# Designing an antibody Fv against the cysteine protease Prp

The target is the ribosomal-processing cysteine protease Prp from Ezakiella: MIVVTLFKNEKGFYGFRSQGHAGYDDYGKDIVCAAVSVLTHTVYRSAIVNCQLKKGDYTEKMIEDDDESLMEFISKVQSDDLDLIMRTLLEGVKSLVESYGQFVRLEMEE

The starting Fv, with VH and VL each numbered sequentially: VH: EVQLVESGGGLVQPGGSLRLSCEASEIFFLLYWMNWVRQAPGKGLEWVSIITMFGYTNYADSVKGRFTISRDNSKNTMYLQMNSLRAEDTAVYYCARKMRGRPFDFWGQGTLVTVSS VL: QSVLTQPPSVSAAPGQKVTISCSGSSSNTDLRRLSWYQQLPGTAPKLLIYDASKRASGIPDRFSGSKSGTSATLGITGLQTGDEADYYCGTYDSSLKAWVFGGGTKLTVL

All structures here are modelled, and every binding effect is a prediction drawn from them, not a measurement.

## VH F54R and VL Y92W

Q: Would you expect VH F54R with VL Y92W to destabilise the complex?

A: No, it is predicted to be greatly stabilised. The starting Fv has no reliable binding pose. Now Arg54 in CDR-H2 lies against target Ser37, His41, Met62 and Met71, hydrogen-bonds to Thr40 and Ser69, and forms a salt bridge with Glu64. Trp92 in CDR-L3 covers the target's Asp65, Asp66 and Asp67, hydrogen-bonding to the last. Either change may contribute, and this variant becomes the working design.

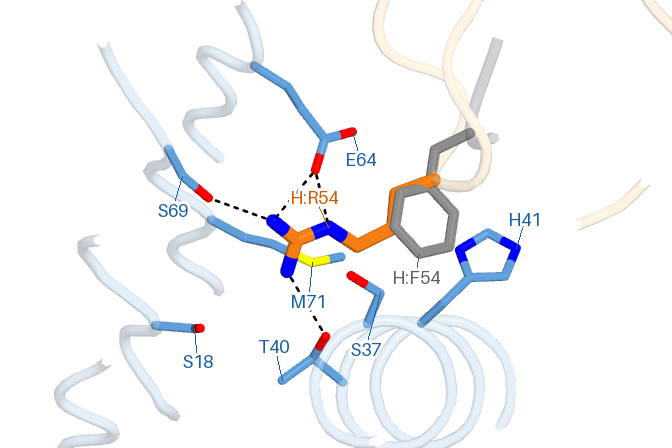
VH F54R near target Thr40, His41, Glu64 and Ser69, with the old side chain gray, the new one orange and target residues blue. Dashes in these pictures mark polar contacts in a single prediction; a bond that most other predictions lack is treated as absent in the text.

## VH T52Y and VL R33K

Q: In what direction, if any, would VH T52Y with VL R33K move binding?

A: Sharply downward, by prediction, with no credible pose left. Thr52 in CDR-H2 had hydrogen-bonded to target Glu64, and Arg33 in CDR-L1 had rested on target Tyr24. Tyrosine may be too bulky for threonine's place, but the two effects cannot be separated. Neither change is kept.

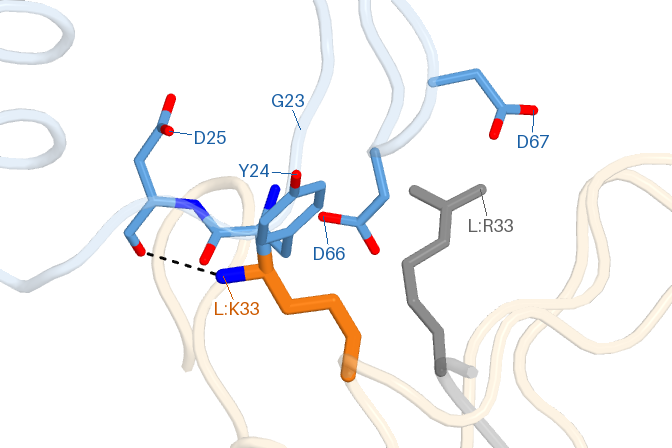
VL R33K near target Tyr24, Asp25 and Asp66.

## VH M53F and R54G

Q: If we swap in VH M53F and R54G, does the binder hold on any differently?

A: Yes, it is predicted to lose some hold. In CDR-H2, Phe53 keeps methionine's contacts with target Ser37 and Val38 and adds His41. Gly54, however, replaces arginine's whole network with a backbone hydrogen bond to target Glu64. VL Lys97 also loses its salt bridge to target Glu68. The missing arginine is the likelier cause, and both changes are dropped.

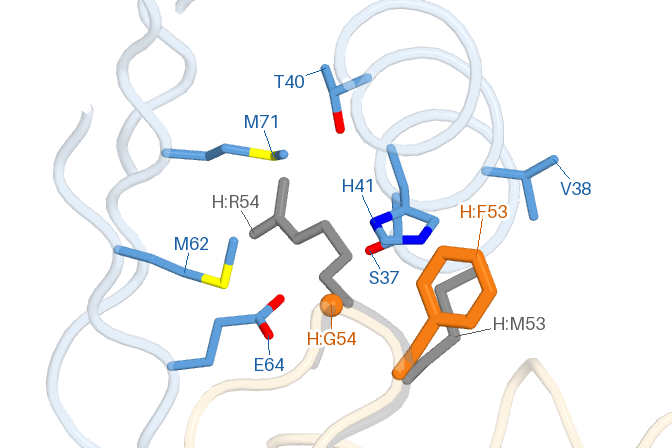
VH R54G and M53F near target Ser37, Val38, His41 and Glu64.

## VL W92H and S94H

Q: What impact do VL W92H and S94H have on binding strength?

A: Predicted strength decreases. In CDR-L3, His92 touches the same three target aspartates as tryptophan, and both histidines preserve the hydrogen bonds to Asp67. VL Lys97 does lose a salt bridge to target Asp65. That loss, or the smaller ring at 92, may matter, though the contacts offer little explanation. The working design stands.

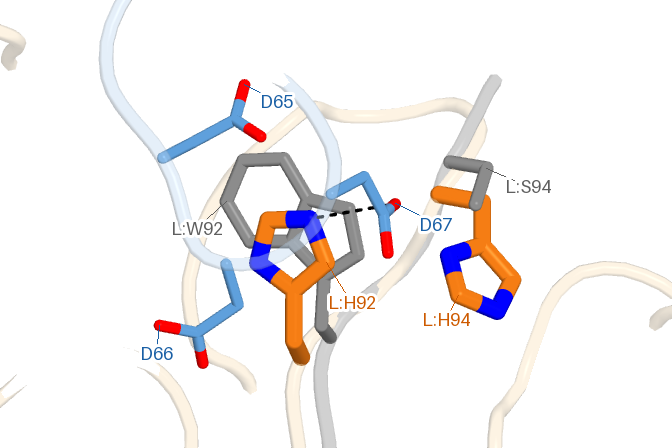
VL W92H and S94H beside target Asp65, Asp66 and Asp67.

## VH R54M

Q: How does VH R54M change binding?

A: It erodes predicted binding. Met54 lies against target Ser37, Met62 and Glu64, with a backbone hydrogen bond to Glu64. Gone are the salt bridge, the hydrogen bonds to Thr40 and Ser69, and the contacts with His41 and Met71. This single change suggests that a long, flexible side chain is not enough without arginine's charged, hydrogen-bonding tip. Arg54 stays.

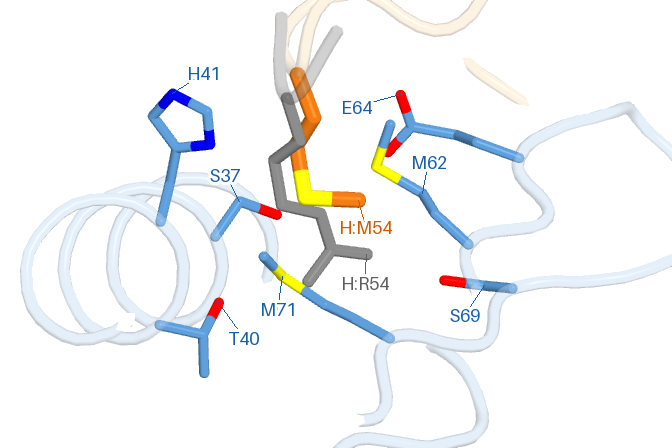
VH R54M near target Ser37, Thr40, Met62 and Glu64.

## VH L31F and T52M

Q: Could VH L31F with T52M give the binder a tighter hold?

A: No, the predicted hold is far looser, and the model cannot place the Fv reliably. Leu31 in CDR-H1 had only grazed target Ala34, while Thr52 had offered a hydroxyl to target Glu64, which methionine cannot do. Both larger replacements at 52 coincide with a lost pose, hinting at a tight polar site, although neither comes alone. The pair is discarded.

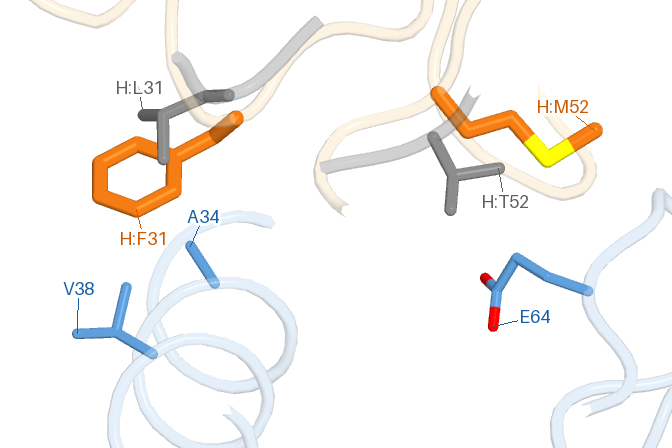
VH T52M and L31F near target Ala34, Val38 and Glu64.

## VH R54F and K98R

Q: Would you expect VH R54F with K98R to destabilise the complex?

A: Yes, it is likely destabilised in the model. Phe54 still fits against target Ser37, His41, Met62 and Met71, but makes none of arginine's polar bonds. Arg98 in CDR-H3 keeps lysine's salt bridge to target Asp66. Elsewhere, VH Arg102 gains contact with target Tyr27, and VL Lys97 loses its bridge to target Glu68. Packing alone seems insufficient at 54, and the pair is not adopted.

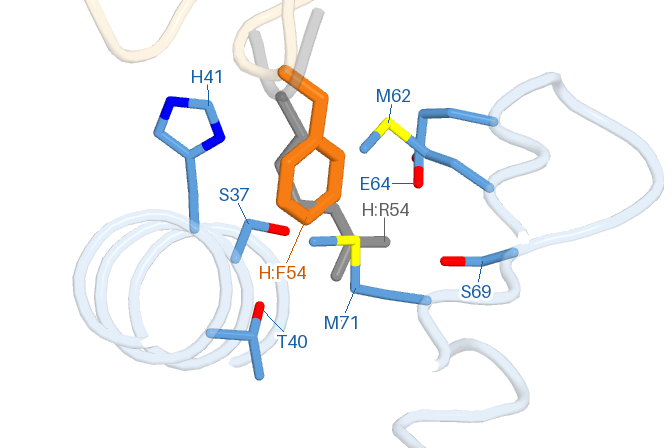
VH R54F near target Ser37, His41, Met62 and Met71.

## VL R33F

Q: Which way, if any, would VL R33F move binding?

A: Predicted binding stays about where it is. Like arginine, Phe33 rests on target Tyr24, and it also reaches Asp66. VL Arg32 gains a salt bridge to target Asp67, but VL Asp51 approaches the like-charged target Asp25, and VH Arg54 slips off target His41. The gains and losses may cancel. Arg33 remains.

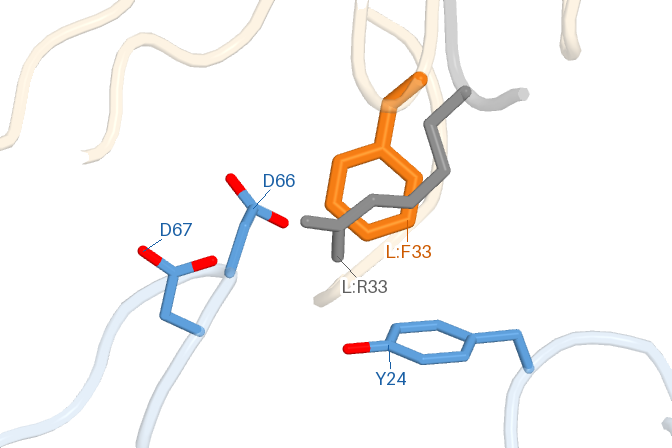
VL R33F beside target Tyr24, Asp66 and Asp67.

## VH R54F and Y56N

Q: With VH R54F and Y56N swapped in, does the binder hold on any differently?

A: Yes, it is predicted to lose much of its hold, and no dependable pose emerges. Besides removing Arg54's polar bonds, this variant takes away the CDR-H2 ring that lay along the target strand at Met62, Ile63 and Glu64. Phe54 still allowed a pose when paired with K98R, so the small, polar Asn56 probably adds to the damage. Neither change carries forward.

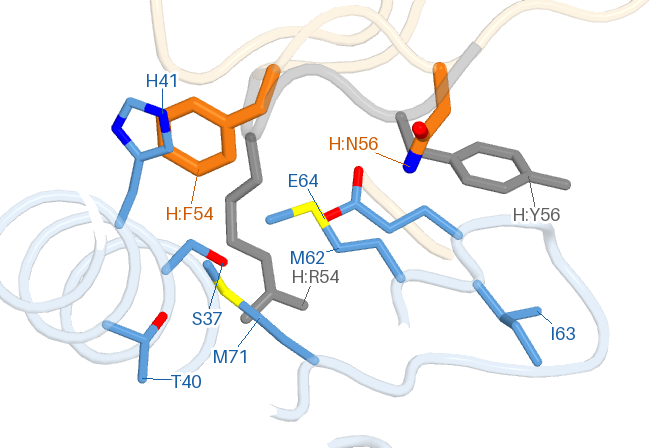
VH R54F and Y56N near target His41, Met62, Ile63 and Glu64.

## VH K98R

Q: What is the impact of VH K98R alone on binding strength?

A: Predicted strength increases. Arg98 bridges to target Asp66 just as lysine did, while VH Arg100 loses a salt bridge to target Glu64, so the contacts do not explain the gain. Arginine's broad guanidinium group may simply pair better with the carboxylate. The result also points to R54F as the liability in their earlier pairing. K98R joins the working design.

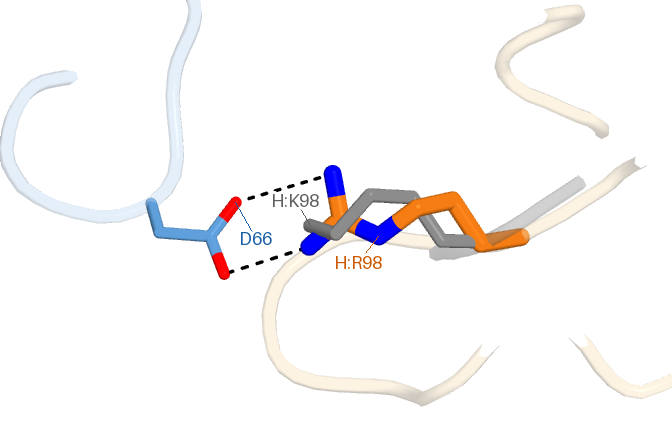
VH K98R beside target Asp66.

## VH R100K and VL R33L

Q: Briefly, how do VH R100K and VL R33L change binding?

A: They erode it, according to the model. Lys100 in CDR-H3 keeps arginine's contact with target His21 and its hydrogen bond to the Asp65 backbone, and adds a hydrogen bond to His21. Leu33 touches target Asp66. Both positions, however, let go of target Tyr24. VL Arg32 gains bonds to target Asp66 and Asp67, while VL Asp51 nears target Asp25. Phe33 brought similar shifts but kept Tyr24, so uncovering that ring may be the cost. Both changes are dropped.

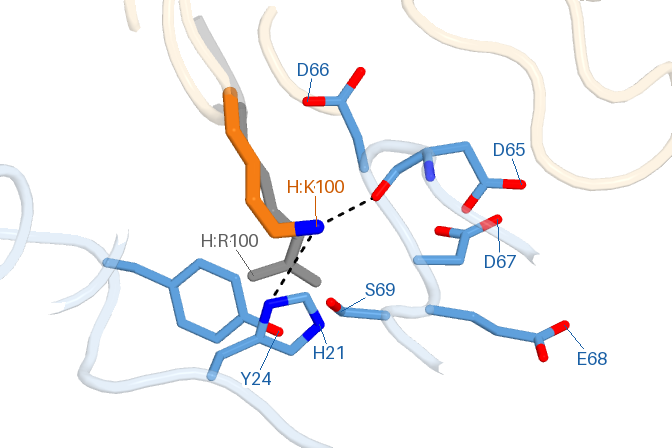
VH R100K near target His21, Tyr24 and Asp65.

## VH L30Y and VL A98R

Q: Could VH L30Y with VL A98R tighten the binder's hold?

A: Yes, a tighter hold is predicted. Leu30 in CDR-H1 only brushed target Val38, whereas the longer, polar Tyr30 hydrogen-bonds to target His41. VH Arg100 loses its bond to the target's Asp65 backbone. VL position 98 in CDR-L3 makes no lasting contact as either residue, though added positive charge could suit this acidic surface. The credit cannot be divided, and both changes enter the working design.

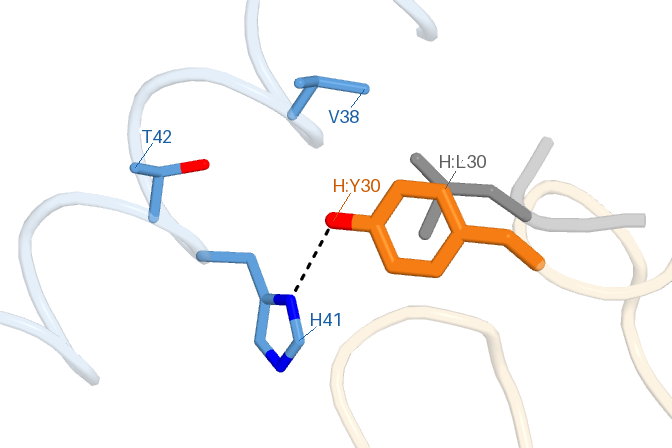
VH L30Y near target Val38, His41 and Thr42.

## VH R100Q and VL K97D

Q: Would you expect VH R100Q with VL K97D to destabilise the complex?

A: Yes, the prediction is a severe destabilisation. Gln100 still touches target His21 and bonds to the Asp65 backbone, but lacks arginine's hydrogen bonds to His21 and the Asp66 backbone. In CDR-L3, Lys97's salt bridge to target Glu68 gives way to an aspartate close to Asp65 and Asp67. VH Tyr30 and VL Ser94 also lose their hydrogen bonds. Repulsion from the acidic loop plausibly contributes, and the variant is set aside.

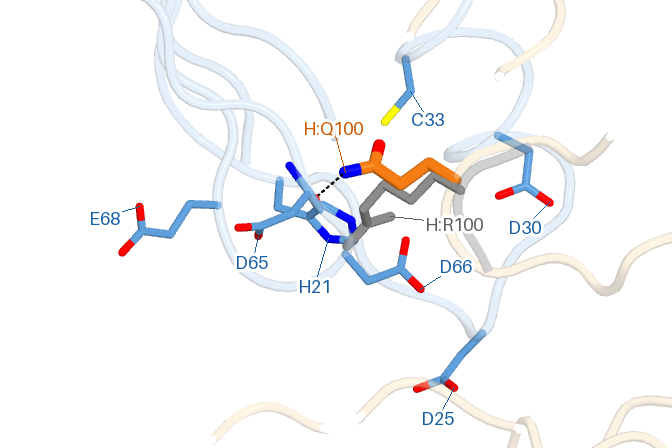
VH R100Q near target His21, Asp65 and Asp66.

## VH Y56W and VL Y50F

Q: In what direction would VH Y56W with VL Y50F move binding?

A: In neither, as predicted binding roughly stays put. Trp56 covers target Met62, Ile63 and Glu64 as tyrosine did, and extends to Asp65. VL position 50, in the framework, has no stable target contact before or after. Another large aromatic ring appears acceptable at 56, but the working design keeps both tyrosines.

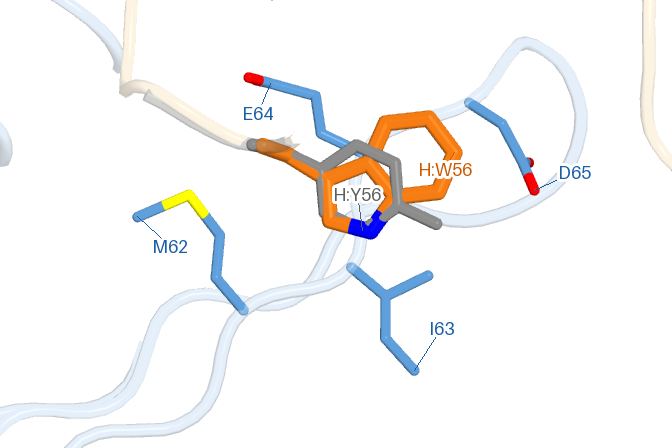
VH Y56W along target Met62, Ile63, Glu64 and Asp65.

## VH Y56I

Q: If we swap in VH Y56I, does the binder hold on any differently?

A: Yes, its predicted hold weakens greatly. Ile56 touches target Met62 and Glu64 but misses Ile63. VH Arg54 gains a backbone hydrogen bond to target Glu64 yet leaves Ser37 and His41, and VH Tyr30 loses its bond to His41. A flat ring at 56 seems to seat the neighbouring residues in a way that a branched hydrophobic side chain cannot. Tyr56 stays.

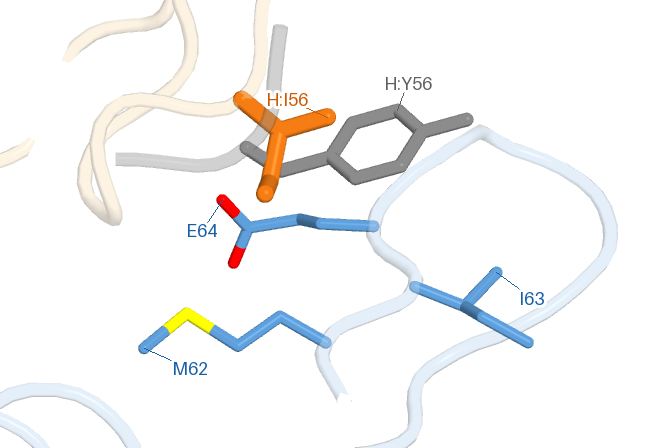
VH Y56I along target Met62, Ile63 and Glu64.

## What this target wants from a binder

The best design carries VH L30Y, F54R and K98R with VL Y92W and A98R. It has a confidently modelled interface and is predicted to bind far better than the starting Fv.

Its sequence: VH: EVQLVESGGGLVQPGGSLRLSCEASEIFFYLYWMNWVRQAPGKGLEWVSIITMRGYTNYADSVKGRFTISRDNSKNTMYLQMNSLRAEDTAVYYCARRMRGRPFDFWGQGTLVTVSS VL: QSVLTQPPSVSAAPGQKVTISCSGSSSNTDLRRLSWYQQLPGTAPKLLIYDASKRASGIPDRFSGSKSGTSATLGITGLQTGDEADYYCGTWDSSLKRWVFGGGTKLTVL

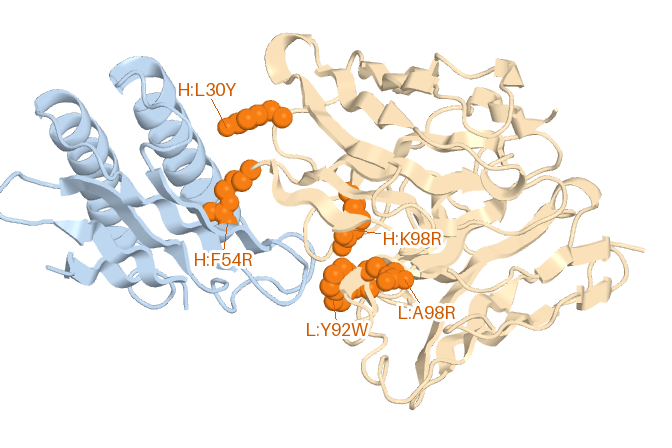
The final complex, with the target pale blue, the binder pale orange and side chains that differ from the start as orange spheres.

The predictions favor arginine at VH 54, where it packs between the target's helix and strands while bonding to Thr40, Ser69 and Glu64. They also favor a large aromatic at VH 56, over target Met62 to Glu64. Nearby, VH Thr52 bonds to target Glu64, VH Met53 lies on the helix and VH Tyr30 bonds to target His41, though none is tested alone.

Around the target's acidic loop, Asp65 to Glu68, the models favor positive charge and hydrogen-bond donors. VH Arg98 and Arg100 engage Asp66, VL Lys97 pairs with Glu68, and VL Trp92 and Ser94 bond to Asp67.

The predictions argue against an uncharged residue at VH 54 or a non-aromatic one at VH 56. More tentatively, since the evidence comes from paired changes, they discourage bulk at VH 52 and negative charge facing the acidic loop.